# A nanobody against the loops of a Lysobacter enzyme

A tryptophan stands out among the surface loops of our target, a SUMF1/EgtB/PvdO family nonheme iron enzyme from Lysobacter, offering a broad ring for a nanobody to lean on.

Target sequence: APAASVAVSFNPRPVSRGEYARFASASARAPALCRERVSLLRVLSPKDWKEPGFGQTESEPVVCVSIADAEAYAQWYSQQTGRRYRLPTAEEAQRMPLNGGRSLSMWSADCGRNCQQRQVGGNSWRSAQAQRPLSAGRGYDDVGFRLVRER

Starting nanobody: QVQLQQSGGGLVQAGGSLRLSCAASGRTSSRYATGWFRQAPGKEREFVGGIYLKSGKTTYADSVRGRFTISRDDAKATVYLQMNSLKPEDTAVYYCATTTTEVTSFSGYAFDIWGQGTQVTVSS

Computed backbone of the complex, before any changes:
């Protein structure tokens, strides 16, 4: 087995829509397209984290963000707090209690077959699959993210 | 706090019928809506049908309209899915889900409490 990873502390709550909005505004970050497949309807009315296709309050987890968006948030949040944050690995996520609602999958740091796909873990309202690879270049309306803090 | 326990399901011949049950426990009076969803192998979960618990209004996906019926027994805090004229393409794991917050649609995102799932297999 590989050597043990750096010890981490975890935040069981996913990053909220409001928290992400502050980052997106501060960095002027353009939203990623949501879902992996393009359709004619999506070209005319594209979904993104601001309009994921359903209403959200500011305290609900942000969805429709790509893995790159989540990693950029972690980097920005690390700068804001002076602490080192990142996305968890799939192994770390297995040890972390989720927010109690199992309606969303969460991005992990792990690549799938290659880093064009990244792993998401946990059941979501779209899938009961405990782990699955998704394309790295898009957001998904059933995928959020949470952070770990390196100690 | 609401918990859901599913029962029913199993193997049935095409054209047959099954009834699934979704029994709620805990703070059952706080439920707003209950939905049924299904996931076939290799597919995403899809909406099947749902009920708004105050009004009793139901809605159904086109693929099951006229064949599936949702009912409830308020004394038992249980919602039922009656499935008639079953087809092999109805084969899936069926899930019930409920929400305690007001919703205007049966988007799966709106549902934060899910049952454990019940296998339904329809043979030809």
């Amino acid at each position: 087995a590989p050597a043990a990873s750096v010890a981490v502390s975890f935040n069981p709550r996913p990053v909220s829509r409001g928290e992400y909005a502050r980052f997106a505004s501060a960095s002027a970050r353009a939203p990623a397209l949501c879902r992996e497949r393009v359709s004619l309807l999506r070209v005319l009315s594209p979904k993104d984290w601001k309009e994921p296709g359903f209403g959200q309050t500011e305290s609900e987890p942000v969805v429709c963000v790509s893995i790159a968006d989540a990693e950029a948030y972690a980097q920005w949040y690390s700068q804001q707090t002076g602490r080192r944050y990142r996305l968890p690995t799939a192994e770390e996520a297995q040890r972390m209690p989720l927010n109690g609602g199992r309606s969303l999958s969460m991005w992990s740091a792990d690549c799938g077959r290659n880093c064009q796909q990244r792993q998401v873990g946990g059941n979501s309202w779209r899938s009961a699959q405990a782990q699955r690879p998704l394309s790295a270049g898009r957001g998904y309306d059933d995928v959020g993210f949470r952070l770990v803090r390196e100690r | 706090q609401v918990q859901l326990q599913q029962s029913g399901g199993g193997l049935v011949q095409a054209g047959g019928s099954l009834r699934l049950s979704c029994a709620a426990s805990g703070r059952t009076s706080s439920r707003y809506a209950t939905g049924w969803f299904r996931q076939a192998p290799g597919k995403e979960r899809e909406f099947v049908g749902g009920i708004y618990l105050k009004s009793g209004k139901t809605t159904y996906a086109d693929s099951v309209r006229g064949r599936f019926t949702i009912s409830r027994d308020d004394a038992k805090a249980t919602v039922y899915l009656q499935m008639n004229s079953l087809k092999p393409e109805d084969t899936a794991v069926y899930y019930c889900a409920t929400t305690t917050t007001e919703v205007t649609s049966f988007s799966g995102y709106a549902f934060d409490i899910w049952g454990q799932g019940t296998q339904v297999t329809v043979s030809s």

Structures and binding outcomes alike are computed, reflecting a model's assessment of the interface rather than measurement. Numbering is sequential along each chain, following no antibody scheme. Each design makes its swaps in the parent sequence, the best so far.

Initially, the binder's framework W114 rests on target W125, and its E44 forms salt bridges with target R35 and R126. In CDR3, binder Y109 lies against target F54, Q56, L104 and W125, hydrogen bonding to Q56 and E60.

## The CDR3 tyrosine and its neighbours

The S107N and Y109F variant is predicted to bind less strongly than the parent sequence. Binder S107 only grazes target F54, whereas Y109 makes hydrogen bonds that a phenylalanine side chain cannot. Losing that hydroxyl is a plausible cause, but there is no reliable pose to check.

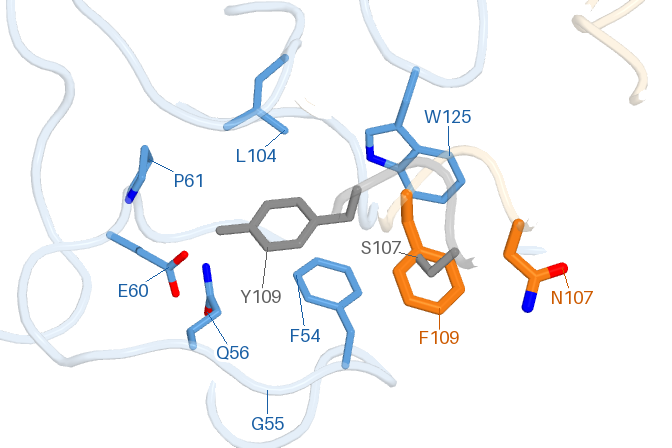
Y109F and S107N near target F54, Q56 and E60, with old side chains gray, new ones orange and target residues blue. Each close-up shows one of several predicted models, with close polar atoms joined by dashes; a bond that most other predictions lack is treated as absent in the text.

Y109F with F111L yields a far looser binder in the model. The hydroxyl goes again, together with a CDR3 ring that brushes target S103. That ring might support the loop, though the variant's placement is too uncertain to tell.

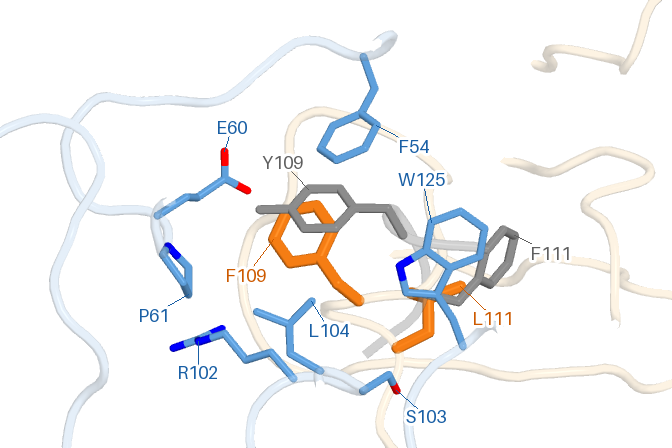
Y109F and F111L beside target F54, S103 and L104.

For G108A, Y109F and F111Y, the predicted effect is strongly unfavorable. Alanine adds a methyl where binder G108 skims target W125, and no dependable pose emerges. A hydroxyl at binder position 111 evidently does not rescue this combination.

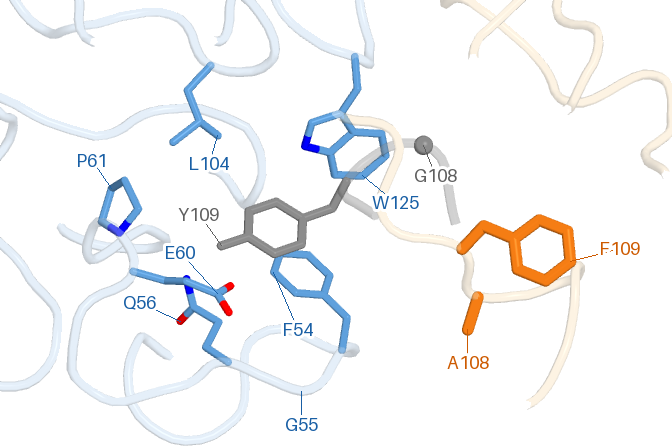
Y109F and G108A laid onto the earlier pose, near target F54 and W125.

Under G108T and Y109H, modelled binding is severely impaired. Threonine brings a branched side chain near target W125, while the shorter histidine may not reach target Q56 and E60. Either could matter, and the new contacts are unresolved.

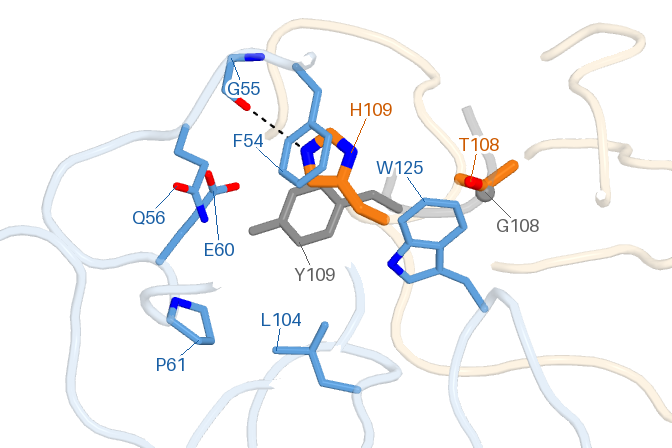
Y109H and G108T among target Q56, E60 and W125.

Computed against the parent sequence, Y52F with G108P comes out positive for binding, and both swaps carry forward. Binder position 52, in CDR2, has no lasting target contact before or after. Proline, however, presses against target F54 and W125, where glycine hardly reached the tryptophan. Added nonpolar surface and a stiffer loop are the likely benefits, although neither swap is tested alone.

The pose also shifts. Binder F37 meets target W125, and binder S105 hydrogen bonds to the backbone of target G55. In exchange, binder Q39 and R45 lose bonds to the target backbone at A128 and S124, respectively, and binder Y109 stops leaning on target Q56 while still bonding to it.

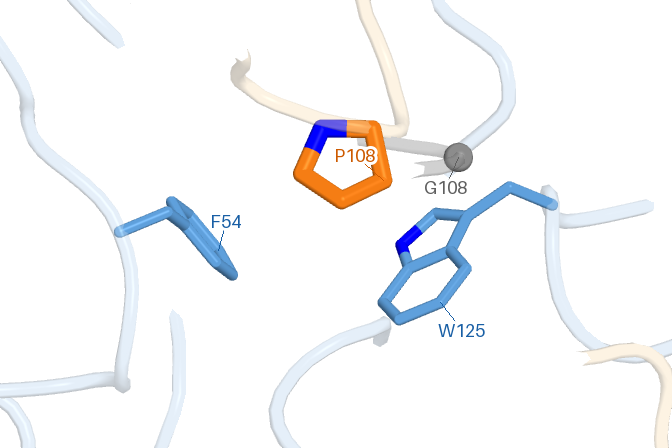
G108P beside target F54 and W125.

## CDR3 along the target's F54 loop

The S107I, P108L and Y109D design is expected to bind far less strongly than the new parent sequence. There, binder S107 hydrogen bonds to target E60 and the G55 backbone, which isoleucine's side chain cannot do. The proline also goes, and aspartate may repel target E60, but no trustworthy pose distinguishes these explanations.

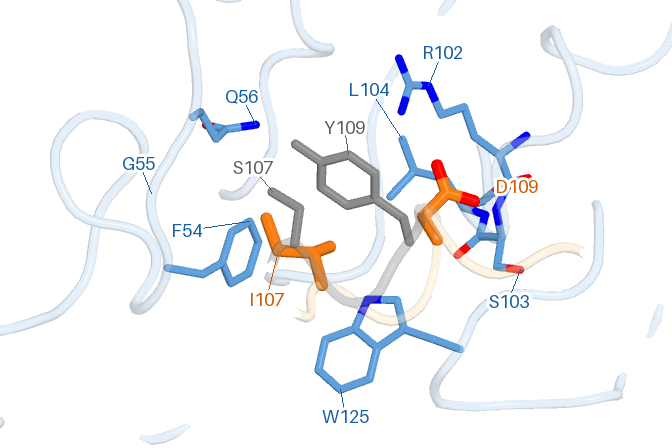
Y109D and S107I laid onto the earlier pose, near target F54, G55 and L104.

S105Y with S107R yields predicted binding about equal to that of the parent sequence, which stays. The new tyrosine lies along target G55, Q56 and T57, and the arginine forms a salt bridge with target E60. These gains may simply offset the serines' lost hydrogen bonds.

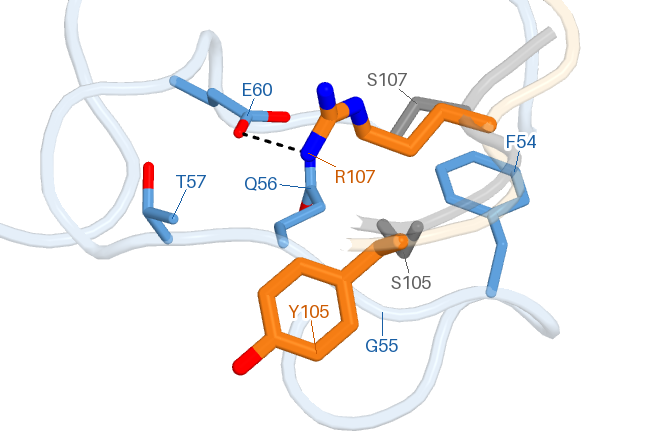
S107R and S105Y along target G55, Q56, T57 and E60.

The computed effect of T104M, S105L and F111W is heavily unfavorable. In the parent sequence, binder T104 grazes target T57, binder S105 bonds to target G55, and binder F111 bonds through its backbone to target S103. All three side chains grow, so crowding is possible, though the model cannot place the variant convincingly.

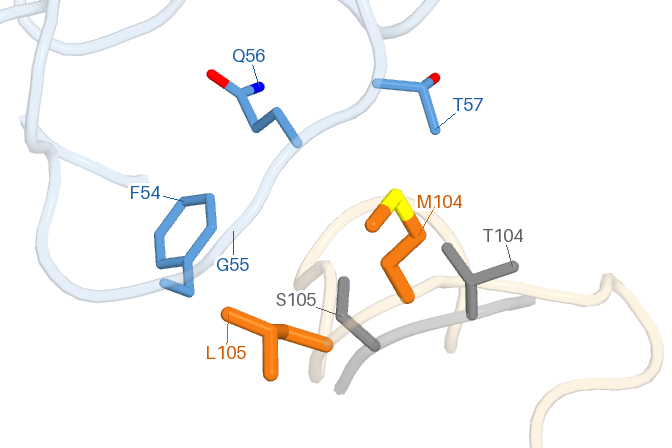
T104M and S105L near target G55, Q56 and T57.

With L53F, T58I and S107G, predicted binding is greatly impaired. The first two swaps sit in CDR2, with no stable target contact to lose. Glycine gives up serine's bonds to target G55 and E60 and may loosen CDR3, but without a settled pose the cause remains open.

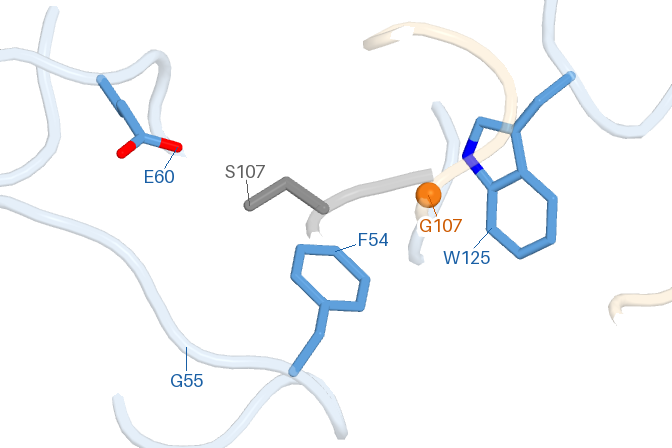
S107G laid onto the earlier pose, beside target F54, G55 and E60.

Set against the parent sequence, S107E with Y109H computes as negative for binding. Glutamate makes no lasting contact, perhaps repelled by target E60. Histidine touches target F54 and W125 but lacks tyrosine's hydrogen bonds. The binder shifts, regaining its original framework bonds to target A128 and S124 while losing the contacts of its own F37 and S105.

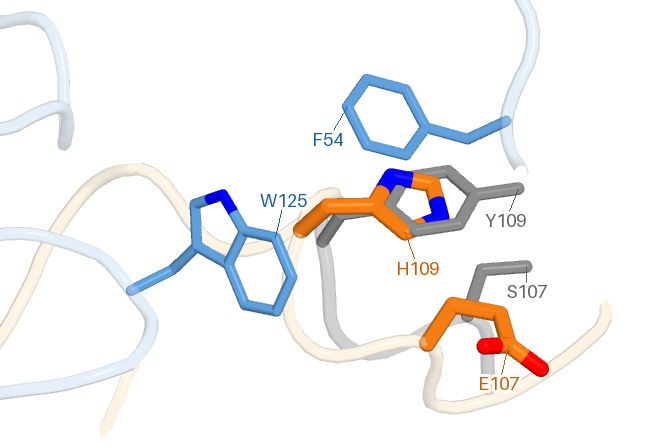
Y109H and S107E near target F54 and W125, with the old binder laid onto the new pose.

## CDR3 and the target's S103 loop

In the model, the T104N and Y109F variant binds far less strongly than the parent sequence and finds no clear pose. Binder T104 has little contact to lose, so suspicion again falls on the tyrosine hydroxyl and its bonds to target Q56 and E60.

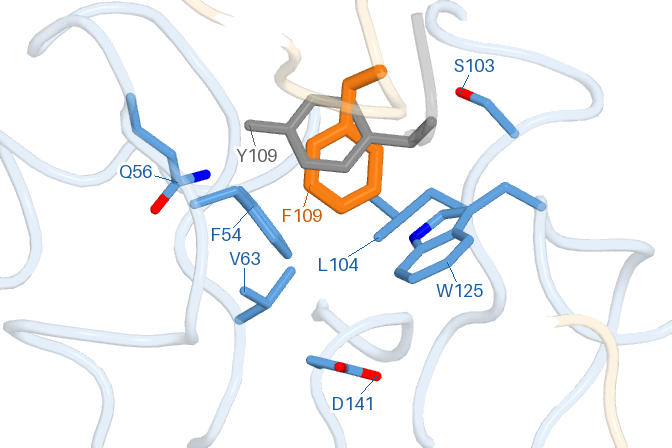
Y109F among target F54, Q56, L104 and W125.

F106P with D112P is predicted to yield a much looser binder, with no reliable placement. The original CDR3 residues only skim target F54 and G101, respectively, so lost contacts explain little. Proline restricts the backbone and removes its amide hydrogen, which may distort the loop here.

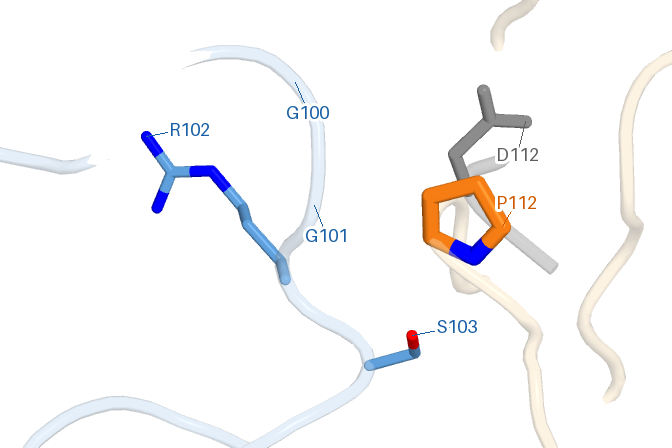
D112P beside target G101, R102 and S103.

For P108L and Y109I, the modelled effect is sharply unfavorable. Leucine removes the rigid ring resting on target F54 and W125, and isoleucine has neither tyrosine's flat face nor its polar tip. The pose is uncertain, but hydrophobicity alone seems insufficient.

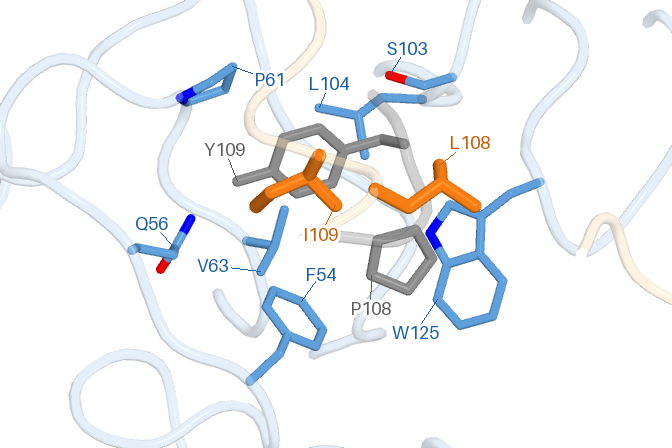
Y109I and P108L near target F54, L104 and W125.

Expected binding under F106R and Y109P is badly impaired, leaving no credible pose. Arginine introduces charge near target F54. Proline forfeits tyrosine's side-chain contacts and could also disrupt its backbone pairing with target S103.

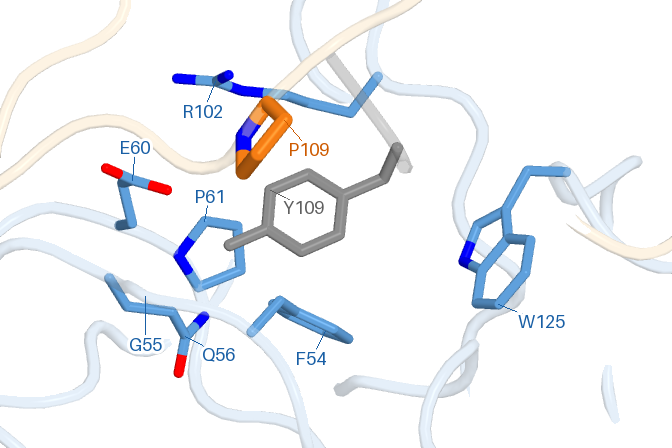
Y109P laid onto the earlier pose, among target F54, Q56, E60 and P61.

Compared with the parent sequence, Y109N with D112Y computes as strongly negative for binding. Asparagine is probably too small to span target F54, P61 and L104. A tyrosine at binder position 112, near target G101, does not compensate, and the new contacts cannot be assigned.

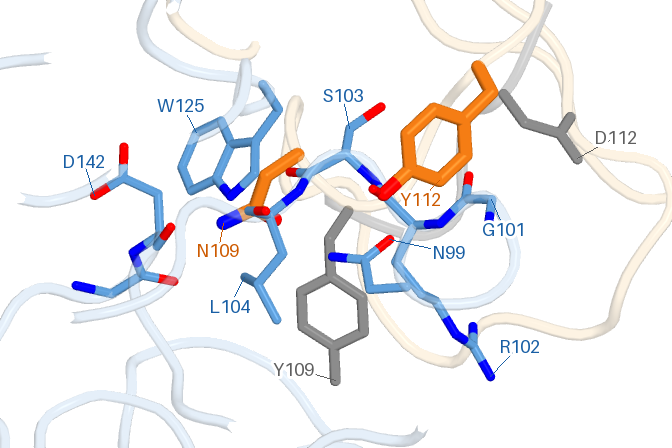
Y109N and D112Y laid onto the earlier pose, near target G101, S103 and L104.

## The rim and centre of the CDR3 patch

The E102V, F106L and D112A design is predicted to bind more strongly than the parent sequence, and replaces it. Binder position 102 remains without steady contact, leucine grazes target F54 as phenylalanine did, and alanine loses aspartate's faint touch on target G101. These contacts do not explain the gain; removing two negative charges might change how CDR3 sits.

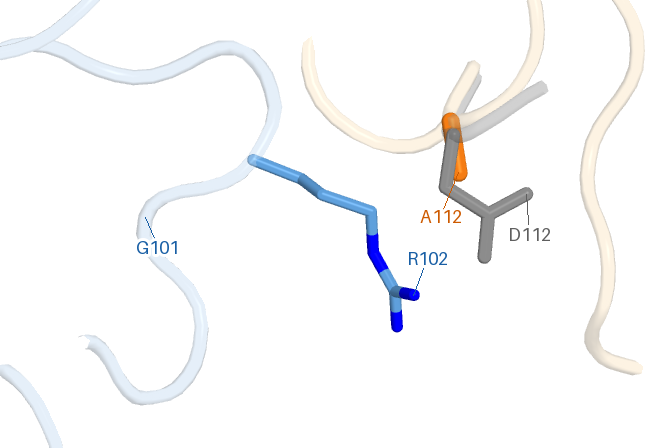
D112A beside target G101 and R102.

R31I with S107P yields a tighter binder in the model, and both swaps are kept. Binder position 31, in CDR1, has no persistent target contact either way. Proline retains serine's contact with target F54 but surrenders the bonds to target G55 and E60, while binder Y109 stops resting against target S103. Those serine bonds thus appear dispensable, perhaps because proline holds the loop in a suitable shape, though R31I may contribute.

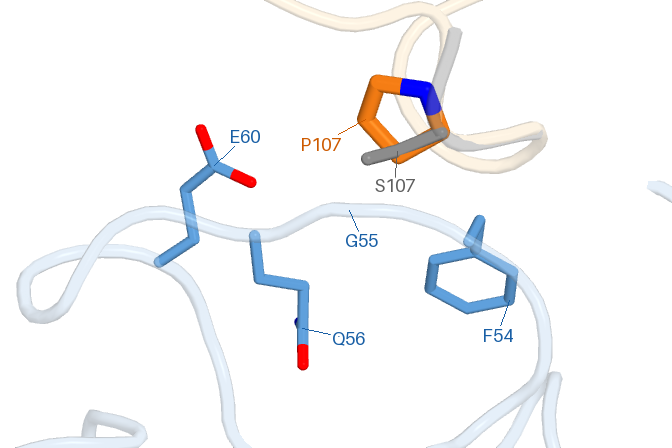
S107P near target F54, G55 and E60.

The predicted effect of S105R with Y109Q is strongly unfavorable. Arginine still touches target G55 but loses the hydrogen bond. Glutamine keeps the backbone pairing with target S103 and contact with target F54 and L104, yet loses target P61, R102 and W125 and the bonds to Q56 and E60. The backbone pairing apparently cannot make up for these losses.

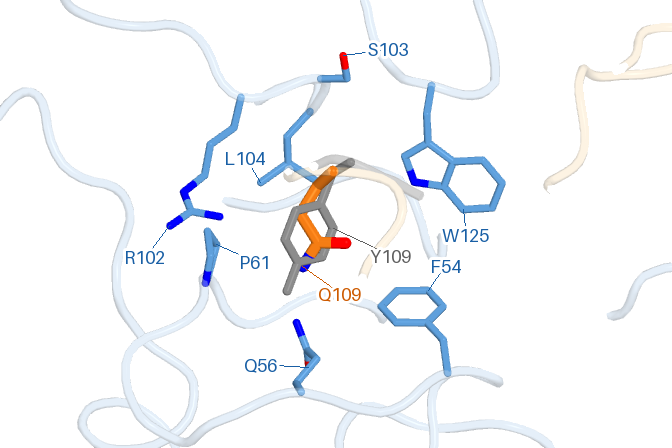
Y109Q among target F54, S103, L104 and W125.

## The whole interface

The best design carries R31I, Y52F, E102V, F106L, S107P, G108P and D112A. It is predicted to bind far better than the start, with a confidently modelled interface.

Final sequence: QVQLQQSGGGLVQAGGSLRLSCAASGRTSSIYATGWFRQAPGKEREFVGGIFLKSGKTTYADSVRGRFTISRDDAKATVYLQMNSLKPEDTAVYYCATTTTVVTSLPPYAFAIWGQGTQVTVSS

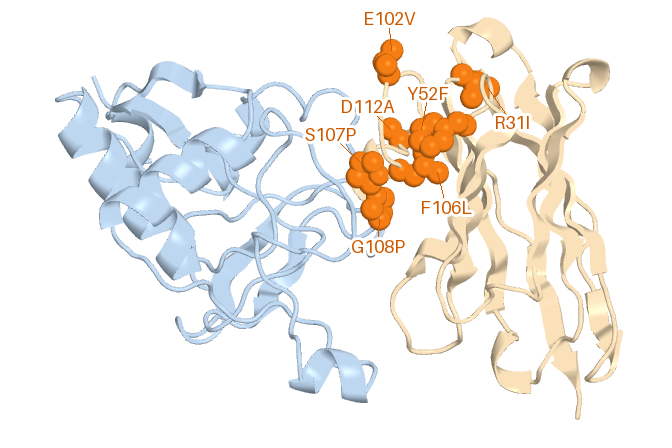
The final complex, with the target pale blue, the binder pale orange and side chains that differ from the start as orange spheres.

The predictions favor tyrosine at binder position 109, with its ring among target F54, P61, R102, L104 and W125 and its hydrogen bonds reaching target Q56 and E60. Every design replacing it fares worse, although each includes other swaps. Beside it, they favor prolines at binder positions 107 and 108, both against target F54 and the latter also against W125. Serine suits binder position 105, where it bonds to the backbone of target G55.

The framework, never varied here, supplies much of the remaining modelled interface: binder F37, R45 and W114 surround target W125, and acidic binder E44 pairs with target R35 and R126. Judging from combined swaps, the predictions discourage glycine or glutamate at binder position 107, leucine at 108, prolines at 106 and 112 together, and simultaneous bulk at 104, 105 and 111. They favor a compact, locally stiff CDR3 that presents an intact tyrosine to the target's loops.